# Minibinder mutations against a PadR family protein

The target is a transcription regulator PadR N-terminal domain-containing protein from Pseudonocardiales: MAELEPRNFLQPCLLLLLRERPDHGYELAARLRPMHDGDGDAGGVYRALRGLERQGLVRSEWQTSEVGPARRTYHLTADGVACLDAQAQGLERIHQVLHVFLDRYARVVAADRRFGLEGVGDEPCHDRGDGRDRDGGVRPAYRAGRRAGR

The starting design is a helical minibinder of 73 residues: PTIREALREAYREFKRARREYPGDPEVQEAAFDASFAVDFVLDSGDDAPDVDDALSAALHLVRYARRVLRARQ

The predicted pose of the binder on its target:
């Protein structure tokens, strides 16, 4: 599963979140969770934001307050907007390819349900276990079938 | 010990705290904020334009996170 995700997906996610609004590290880490399969580590978020700032894609400053803790707030730059747009175009191309893949997969699964071609089609009713087959029909094996019985 | 050495020790302390209290949102936020600010200070040169503000923020956050952790002990 992890190998099907874009490499370095953390940086595009941070750019998007900052496009929505400026924010500080802890809140960005919380906002990342629905989008990114990272552990929300402070060092990881810091290193990603540092890299984006060194590239000129974000800028930041301490926002001090008389009544609350200081926070380092990050803002997206014009170069960051341009970078995000380019990354979104790349992701859109990947999404189009994945759409085709998943559509064809869904058609195969639907065809199997109409014609009973999947092993799920239940072959409990064909659980005979004799030498006629198959692949036969076995459950655990069967569950895959066939090897299942062993 | 130098201020930077003390901040490195605080960083390790808060990294442990986040592992020890994984379901405690007050510990998670306080330790995260302190660690983040400490990383910023340690990564900054002594002559960076906002290093004094960053150090002040980090020390405040470190003190706050330690208060939060003391309440759990």
């Amino acid at each position: 599963m992890a190998e099907l995700e874009p490499r370095n997906f953390l940086q595009p996610c941070l750019l998007l979140l900052l496009r929505e609004r400026p924010d500080h590290g802890y809140e960005l880490a919380a906002r990342l969770r629905p989008m990114h399969d990272g552990d929300g580590d402070a060092g990881g978020v810091y290193r990603a934001l540092r890299g984006l700032e060194r590239q000129g894609l974000v800028r930041s400053e301490w926002q001090t307050s008389e009544v609350g803790p200081a926070r380092r707030t990050y803002h997206l730059t014009a170069d960051g907007v341009a970078c995000l747009d380019a990354q979104a175009q790349g992701l859109e191309r990947i999404h189009q390819v994945l759409h085709v893949f998943l559509d064809r997969y869904a058609r195969v699964v639907a065809a199997d349900r109409r014609f009973g071609l999947e092993g799920v089609g239940d072959e409990p009713c064909h659980d005979r276990g004799d030498g006629r087959d198959r692949d036969g029909g076995v459950r655990p094996a069967y569950r895959a079938g066939r090897r299942a019985g062993r | 010990p130098t201020i930077r050495e003390a901040l490195r020790e605080a960083y390790r302390e808060f990294k442990r705290a986040r592992r020890e209290y994984p379901g405690d949102p007050e510990v998670q936020e306080a330790a995260f904020d302190a660690s983040f600010a400490v990383d910023f200070v340690l990564d900054s040169g002594d002559d960076a334009p906002d290093v004094d503000d960053a150090l002040s923020a980090a020390l405040h956050l470190v003190r706050y996170a330690r208060r939060v952790l003391r309440a759990r002990q």

The binder's second helix lies across a mostly nonpolar patch formed by target Gly25, Tyr26, Ala29, Ala42, Val45, Tyr46, Leu49 and Tyr74, with target Arg50, Arg71 and Arg72 around it. Its third helix meets target Trp62, on a strand, and the loop carrying target Pro69.

All structures and binding effects here are computed, and however reasonable they look, none has been measured. Each candidate is compared with its parent, the best design up to that point, and mutations are always in the binder.

## Tryptophan in place of Phe40

Tryptophan in place of Phe40, on the second helix, is predicted to diminish binding. The phenylalanine sits among target Tyr46, Trp62 and Arg72. The larger indole may not fit there, but the candidate has no reliable bound structure in which to check.

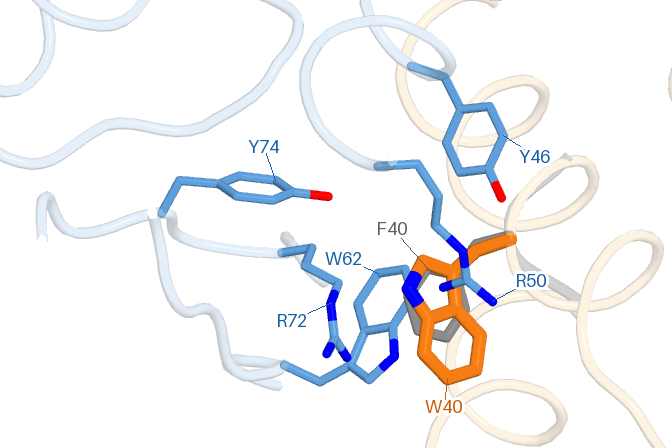
Tryptophan in place of Phe40, with the old side chain gray, the new one orange, and target residues including Tyr46, Trp62 and Arg72 blue. Throughout, dashed lines are the polar contacts of just the one model drawn; the discussion ignores those that don't recur across predictions.

## Aspartate in place of Phe36

Aspartate in place of Phe36 is computed to be unfavorable. In the parent, this ring rests against target Gly25, Val45, Tyr46, Leu49 and Tyr74. The candidate cannot be placed with confidence, plausibly because a short carboxylate fills little of this pocket and is costly to take out of water.

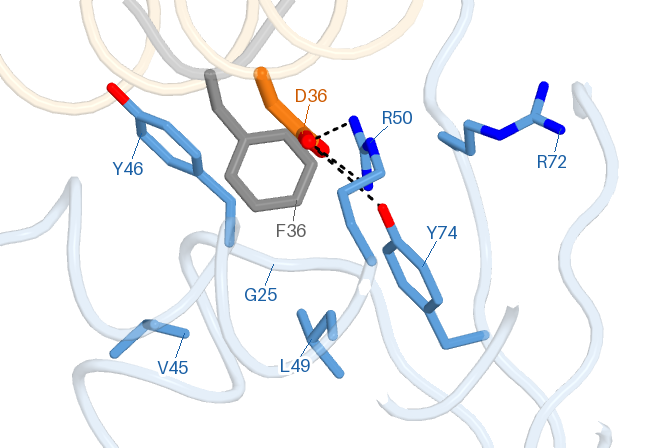
Aspartate in place of Phe36, with target Val45, Tyr46, Leu49 and Tyr74.

## Valine in place of Glu29, tyrosine in place of Ala37, glycine in place of Phe40

Together, Val29, Tyr37 and Gly40 are predicted to diminish binding. The parent's Glu29 touches target Tyr26 and pairs with target Arg71, while its Ala37 only grazes target Trp62. Glycine removes the Phe40 ring and tends to loosen helices, but the new arrangement is uncertain and no single mutation can be blamed.

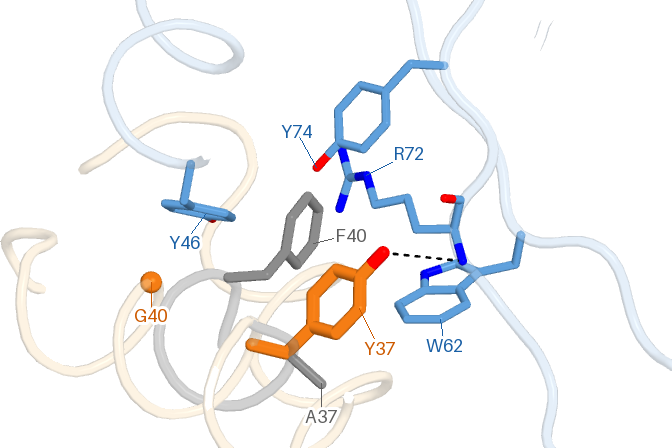
Glycine in place of Phe40 and tyrosine in place of Ala37, with target Tyr46, Trp62 and Arg72.

## Arginine in place of Glu29

Predicted binding is essentially unchanged with arginine in place of Glu29, so the parent stays. Arginine still lies against target Tyr26 and forms a salt bridge with target Glu27, although it now brings a like charge near target Arg71. A long side chain of either charge seems acceptable.

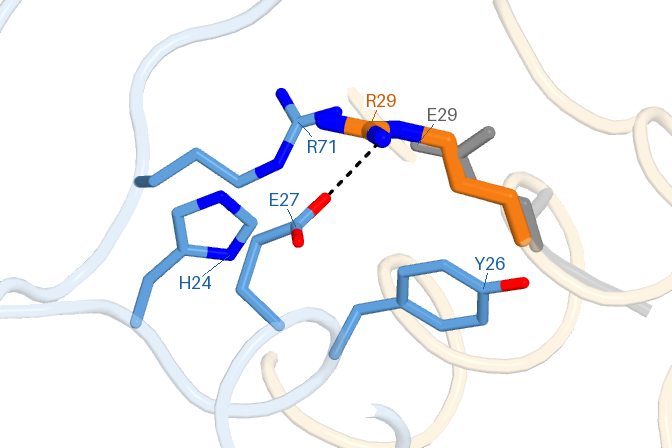
Arginine in place of Glu29, near target Tyr26, Glu27 and Arg71.

## Leucine in place of Asp39

Leucine in place of Asp39, on the second helix, is predicted to boost binding. Both side chains contact target Tyr46, so the gain probably comes from offering that ring a hydrocarbon surface instead of a charge. This candidate becomes the parent.

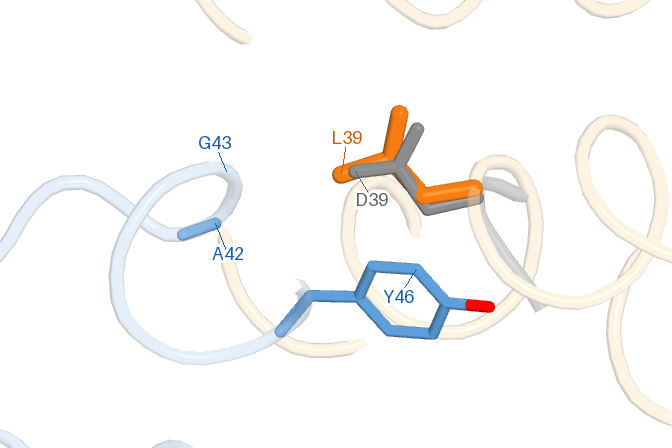
Leucine in place of Asp39, beside target Ala42, Gly43 and Tyr46.

## Phenylalanine in place of Ser35

Putting phenylalanine in place of Ser35 is computed to be unfavorable. The ring settles on target Ala42, which serine hardly reaches, and the backbone of binder Leu39 gains a hydrogen bond to target Tyr46. However, binder Asp43 loses its salt bridge to target Arg54, perhaps because the added bulk shifts the helix.

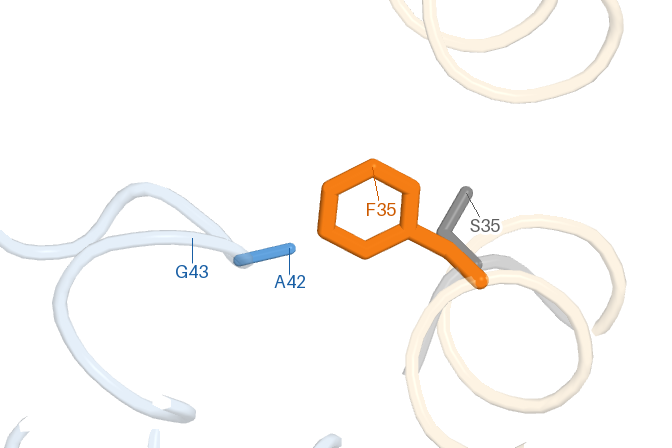
Phenylalanine in place of Ser35, next to target Ala42 and Gly43.

## Leucine in place of Phe32

With leucine in place of Phe32, binding is predicted to diminish. The ring spans target Gly25, Tyr26, Ala29 and Ala42, of which leucine keeps only Tyr26. Binder Glu29 also loses target Arg71, and binder Phe36 trades target Leu49 and Tyr74 for Ala42, suggesting that Phe32 helps seat the whole helix.

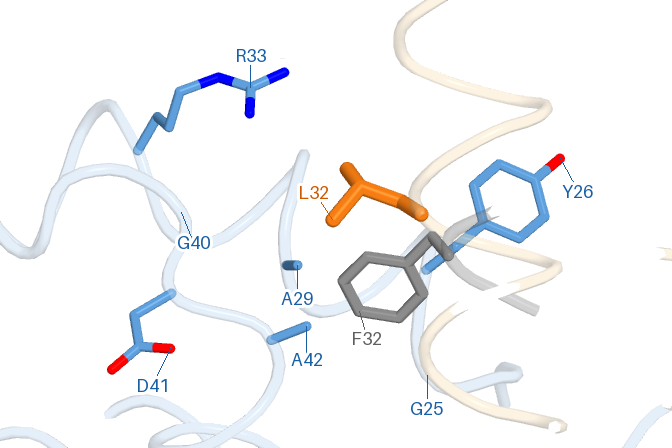
Leucine in place of Phe32, with target Gly25, Tyr26, Ala29 and Ala42.

## Serine in place of Arg18, isoleucine in place of Phe32, phenylalanine in place of Ala37

The combination of Ser18, Ile32 and Phe37 is computed to be unfavorable. In the parent, Arg18 on the first helix brushes target Gly40, Asp41 and Ala42. No dependable complex emerges for the candidate, so losing the Phe32 ring and crowding target Trp62 are only possible causes.

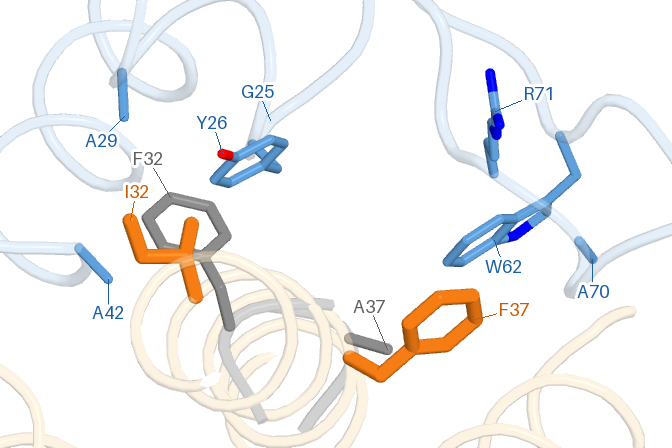
Isoleucine in place of Phe32 and phenylalanine in place of Ala37, with target Tyr26, Ala42 and Trp62.

## Aspartate in place of Glu29

Aspartate in place of Glu29 is predicted to diminish binding sharply, and the binder's position becomes uncertain. The charge is the same, but the shorter chain may fail to reach target Tyr26 and Arg71. Since arginine is tolerated, length appears to matter more than charge here.

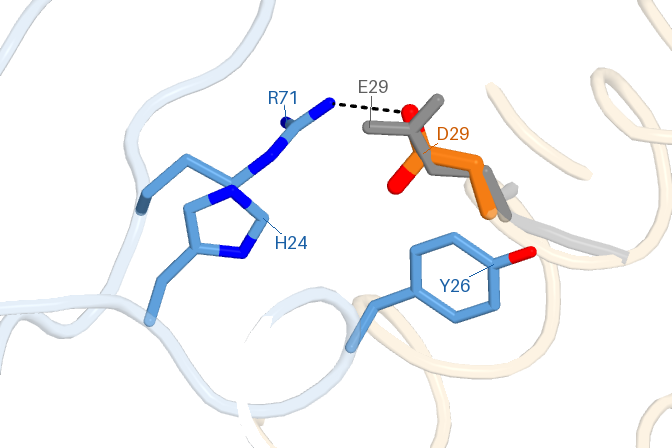
Aspartate in place of Glu29, near target His24, Tyr26 and Arg71.

## Isoleucine in place of Val62

Isoleucine in place of Val62, on the third helix, is computed to be about neutral. Neither side chain makes lasting contact with the target. Binder Phe32 picks up target Val45 without evident benefit, and the parent is retained.

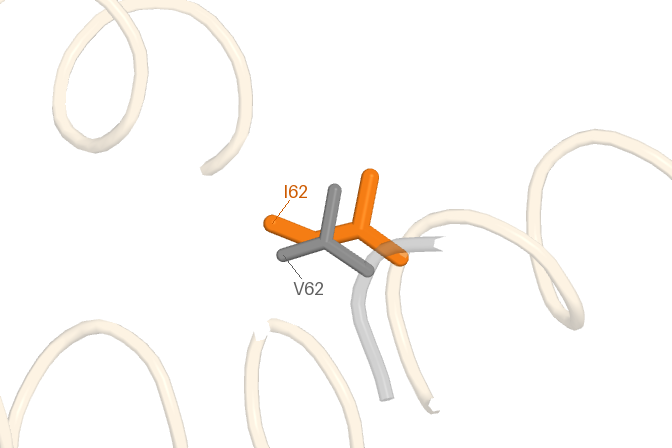
Isoleucine in place of Val62, with no target residue near enough to draw.

## Alanine in place of Phe36

Alanine in place of Phe36 is computed to be strongly unfavorable. No convincing bound arrangement remains, presumably because a methyl group leaves the pocket by target Val45, Leu49 and Tyr74 empty. Taken with the aspartate result, this points to a need for the ring's nonpolar bulk.

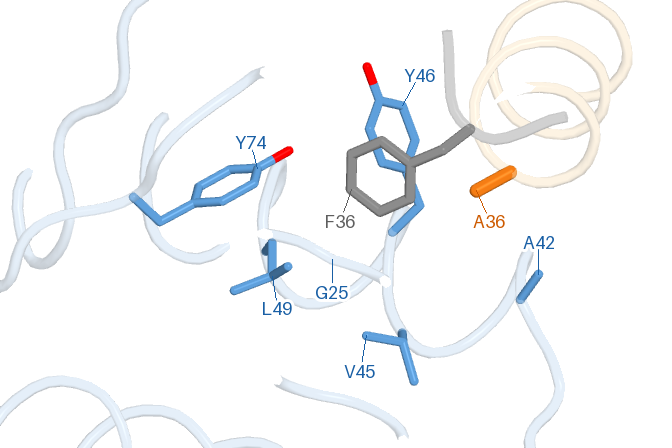
Alanine in place of Phe36, with target Val45, Tyr46, Leu49 and Tyr74.

## Valine in place of Glu29, lysine in place of Leu39, glutamate in place of Asp53

Introducing Val29, Lys39 and Glu53 together is predicted to diminish binding. Valine keeps target Tyr26 but cannot pair with target Arg71. Lysine stays on target Tyr46 while approaching the like charge of target Arg47, and binder Asp43 loses its polar bonds to target Tyr46 and Arg54. These costs seem to outweigh the closer contact of binder Glu53 with target Trp62.

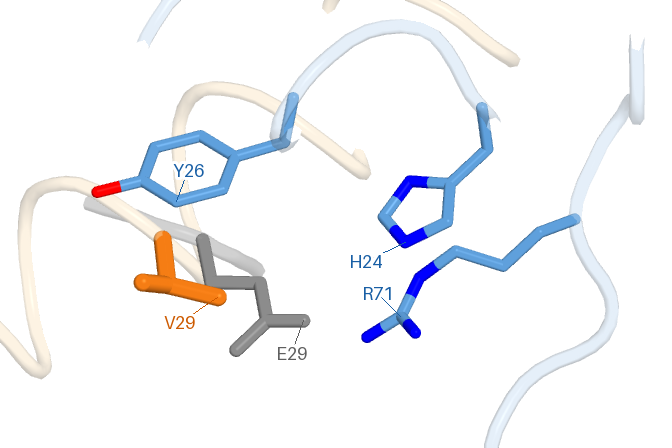
Valine in place of Glu29, near target His24, Tyr26 and Arg71.

## Tryptophan in place of Asp43

Tryptophan in place of Asp43, late in the second helix, is computed to be unfavorable. Aspartate hydrogen-bonds to target Tyr46 and forms salt bridges with target Arg50 and Arg54. The indole simply leans on target Tyr46 and Arg47, apparently a poor exchange on such a positive surface.

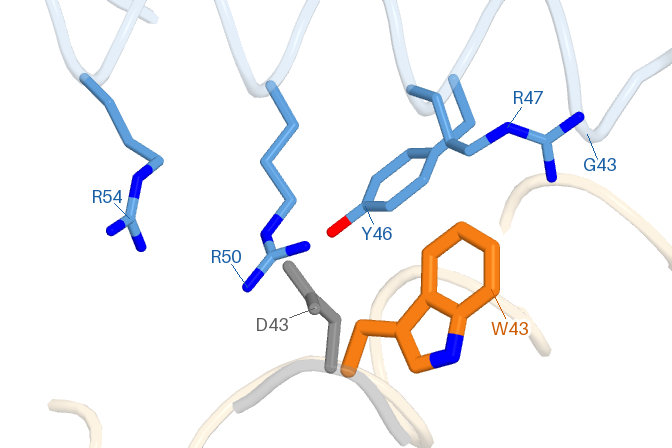
Tryptophan in place of Asp43, with target Tyr46, Arg47, Arg50 and Arg54.

## Arginine in place of Lys15, leucine in place of Ala17, histidine in place of Ala54

As a set, Arg15, Leu17 and His54 are predicted to boost binding. On the first helix, Arg15 forms a salt bridge with target Asp41 that lysine lacks, while position 17 stays out of the interface. On the third, His54 hydrogen-bonds to target Trp62, which alanine only touches.

Elsewhere, binder Phe32 gains target Val45 and the Leu39 backbone bonds to target Tyr46, while binder Asp50 loses its salt bridge to target Arg72. The new polar contacts may explain the gain, but the credit cannot be divided. All three mutations join Leu39 in the parent.

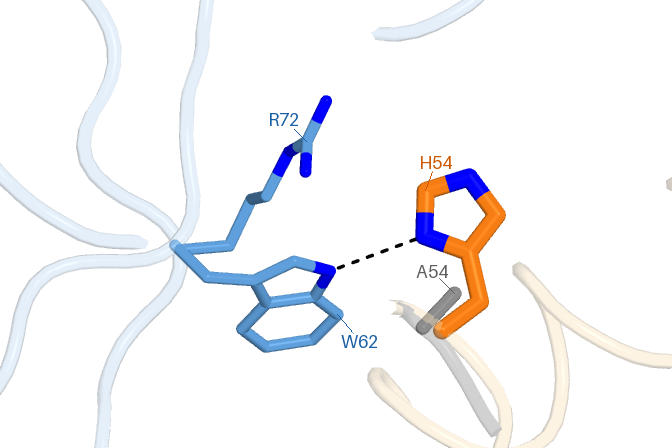
Histidine in place of Ala54, beside target Trp62 and Arg72.

## Isoleucine in place of Phe32

On its own, isoleucine in place of Phe32 is computed to be unfavorable. It retains target Tyr26 and Ala42 but gives up target Gly25, Ala29 and Val45. Binder Asp33 gains hydrogen bonds to target His24 and the Tyr26 backbone, while binder Phe40 leaves target Trp62. Like leucine, isoleucine seems unable to cover what the flat ring does.

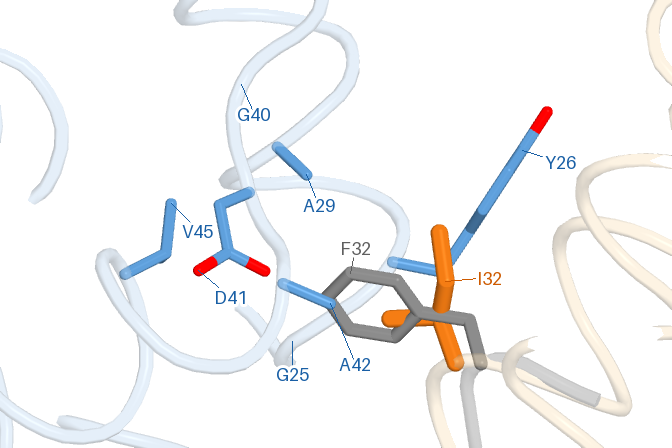
Isoleucine in place of Phe32, with target Gly25, Tyr26, Ala29, Ala42 and Val45.

## Valine in place of Ala37, tyrosine in place of Phe40, tyrosine in place of Leu61

Binding is predicted to diminish greatly with Val37, Tyr40 and Tyr61 combined. Valine touches target Trp62, as alanine does in this parent. Tyr40 gains a hydrogen bond to target Arg72 but loses target Trp62. Tyr61 keeps leucine's contact with target Pro69 and adds a hydrogen bond to the backbone of target Ala70. These contacts do not explain so large a drop.

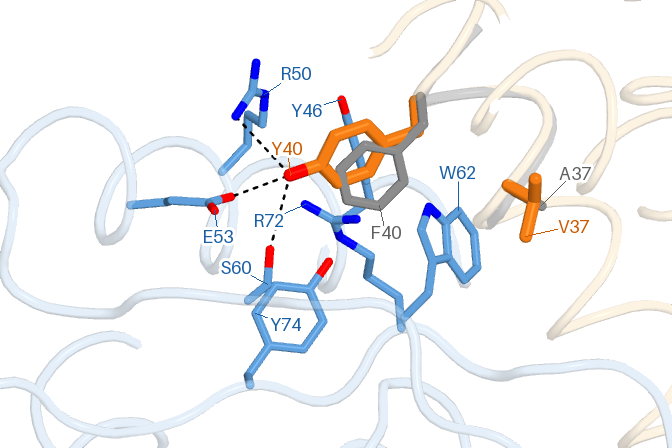
Tyrosine in place of Phe40 and valine in place of Ala37, with target Tyr46, Trp62 and Arg72.

## Asparagine in place of Leu61

Asparagine in place of Leu61, on the third helix, is predicted to boost binding substantially. It stays against target Pro69, extends to target Ala70 and hydrogen-bonds to that residue's backbone, which leucine's side chain cannot do. Binder His60 also gains hydrogen bonds to the backbone of target Ser65 and Gly68, and binder Asp33 meets target Pro69, although binder Phe40 loses target Arg50.

Tyrosine makes the same backbone bond in the preceding candidate, so that bond alone is no guarantee. The compact amide may let the target loop sit closer, though tyrosine's accompanying mutations cloud the comparison. Asn61 is kept.

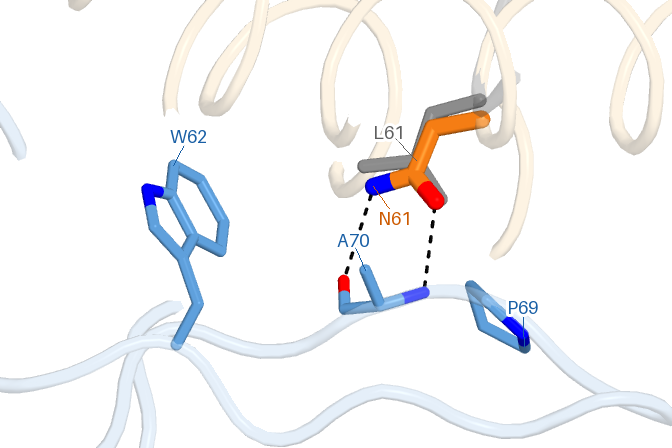
Asparagine in place of Leu61, with target Trp62, Pro69 and Ala70.

## The best design and what the target favors

The top-ranked candidate carries Arg15, Leu17, Leu39, His54 and Asn61. It is predicted to bind far better than the starting design, with a confidently modelled interface.

Its sequence is: PTIREALREAYREFRRLRREYPGDPEVQEAAFDASFAVLFVLDSGDDAPDVDDHLSAALHNVRYARRVLRARQ

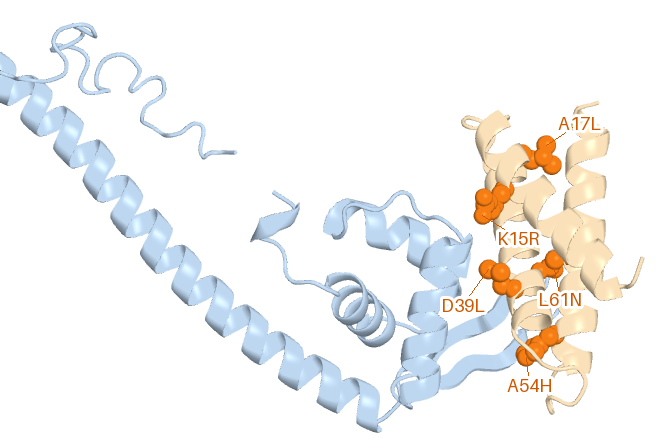
The whole final complex, with the target pale blue, the binder pale orange and the side chains that differ from the start as orange spheres.

The predictions favor a row of phenylalanines on the binder's second helix: Phe32 over target Tyr26 and its small neighbors, Phe36 in the pocket by target Val45, Leu49 and Tyr74, and Phe40 between target Tyr46 and Trp62. Around that row they prefer a long side chain at binder position 29, a nonpolar one such as leucine at 39, and aspartate at 43 facing target Tyr46 and Arg50.

On the third helix they favor polar partners for the target loop's backbone, above all a compact asparagine at 61 alongside His60. Histidine at 54, facing target Trp62, is supported only in combination with Arg15 and Leu17.

The same predictions argue against replacing the rings at 32 and 36 with smaller side chains, enlarging the residues at 35 or 40, shortening the one at 29, placing a charge at 39, or trading the carboxylate at 43 for aromatic bulk.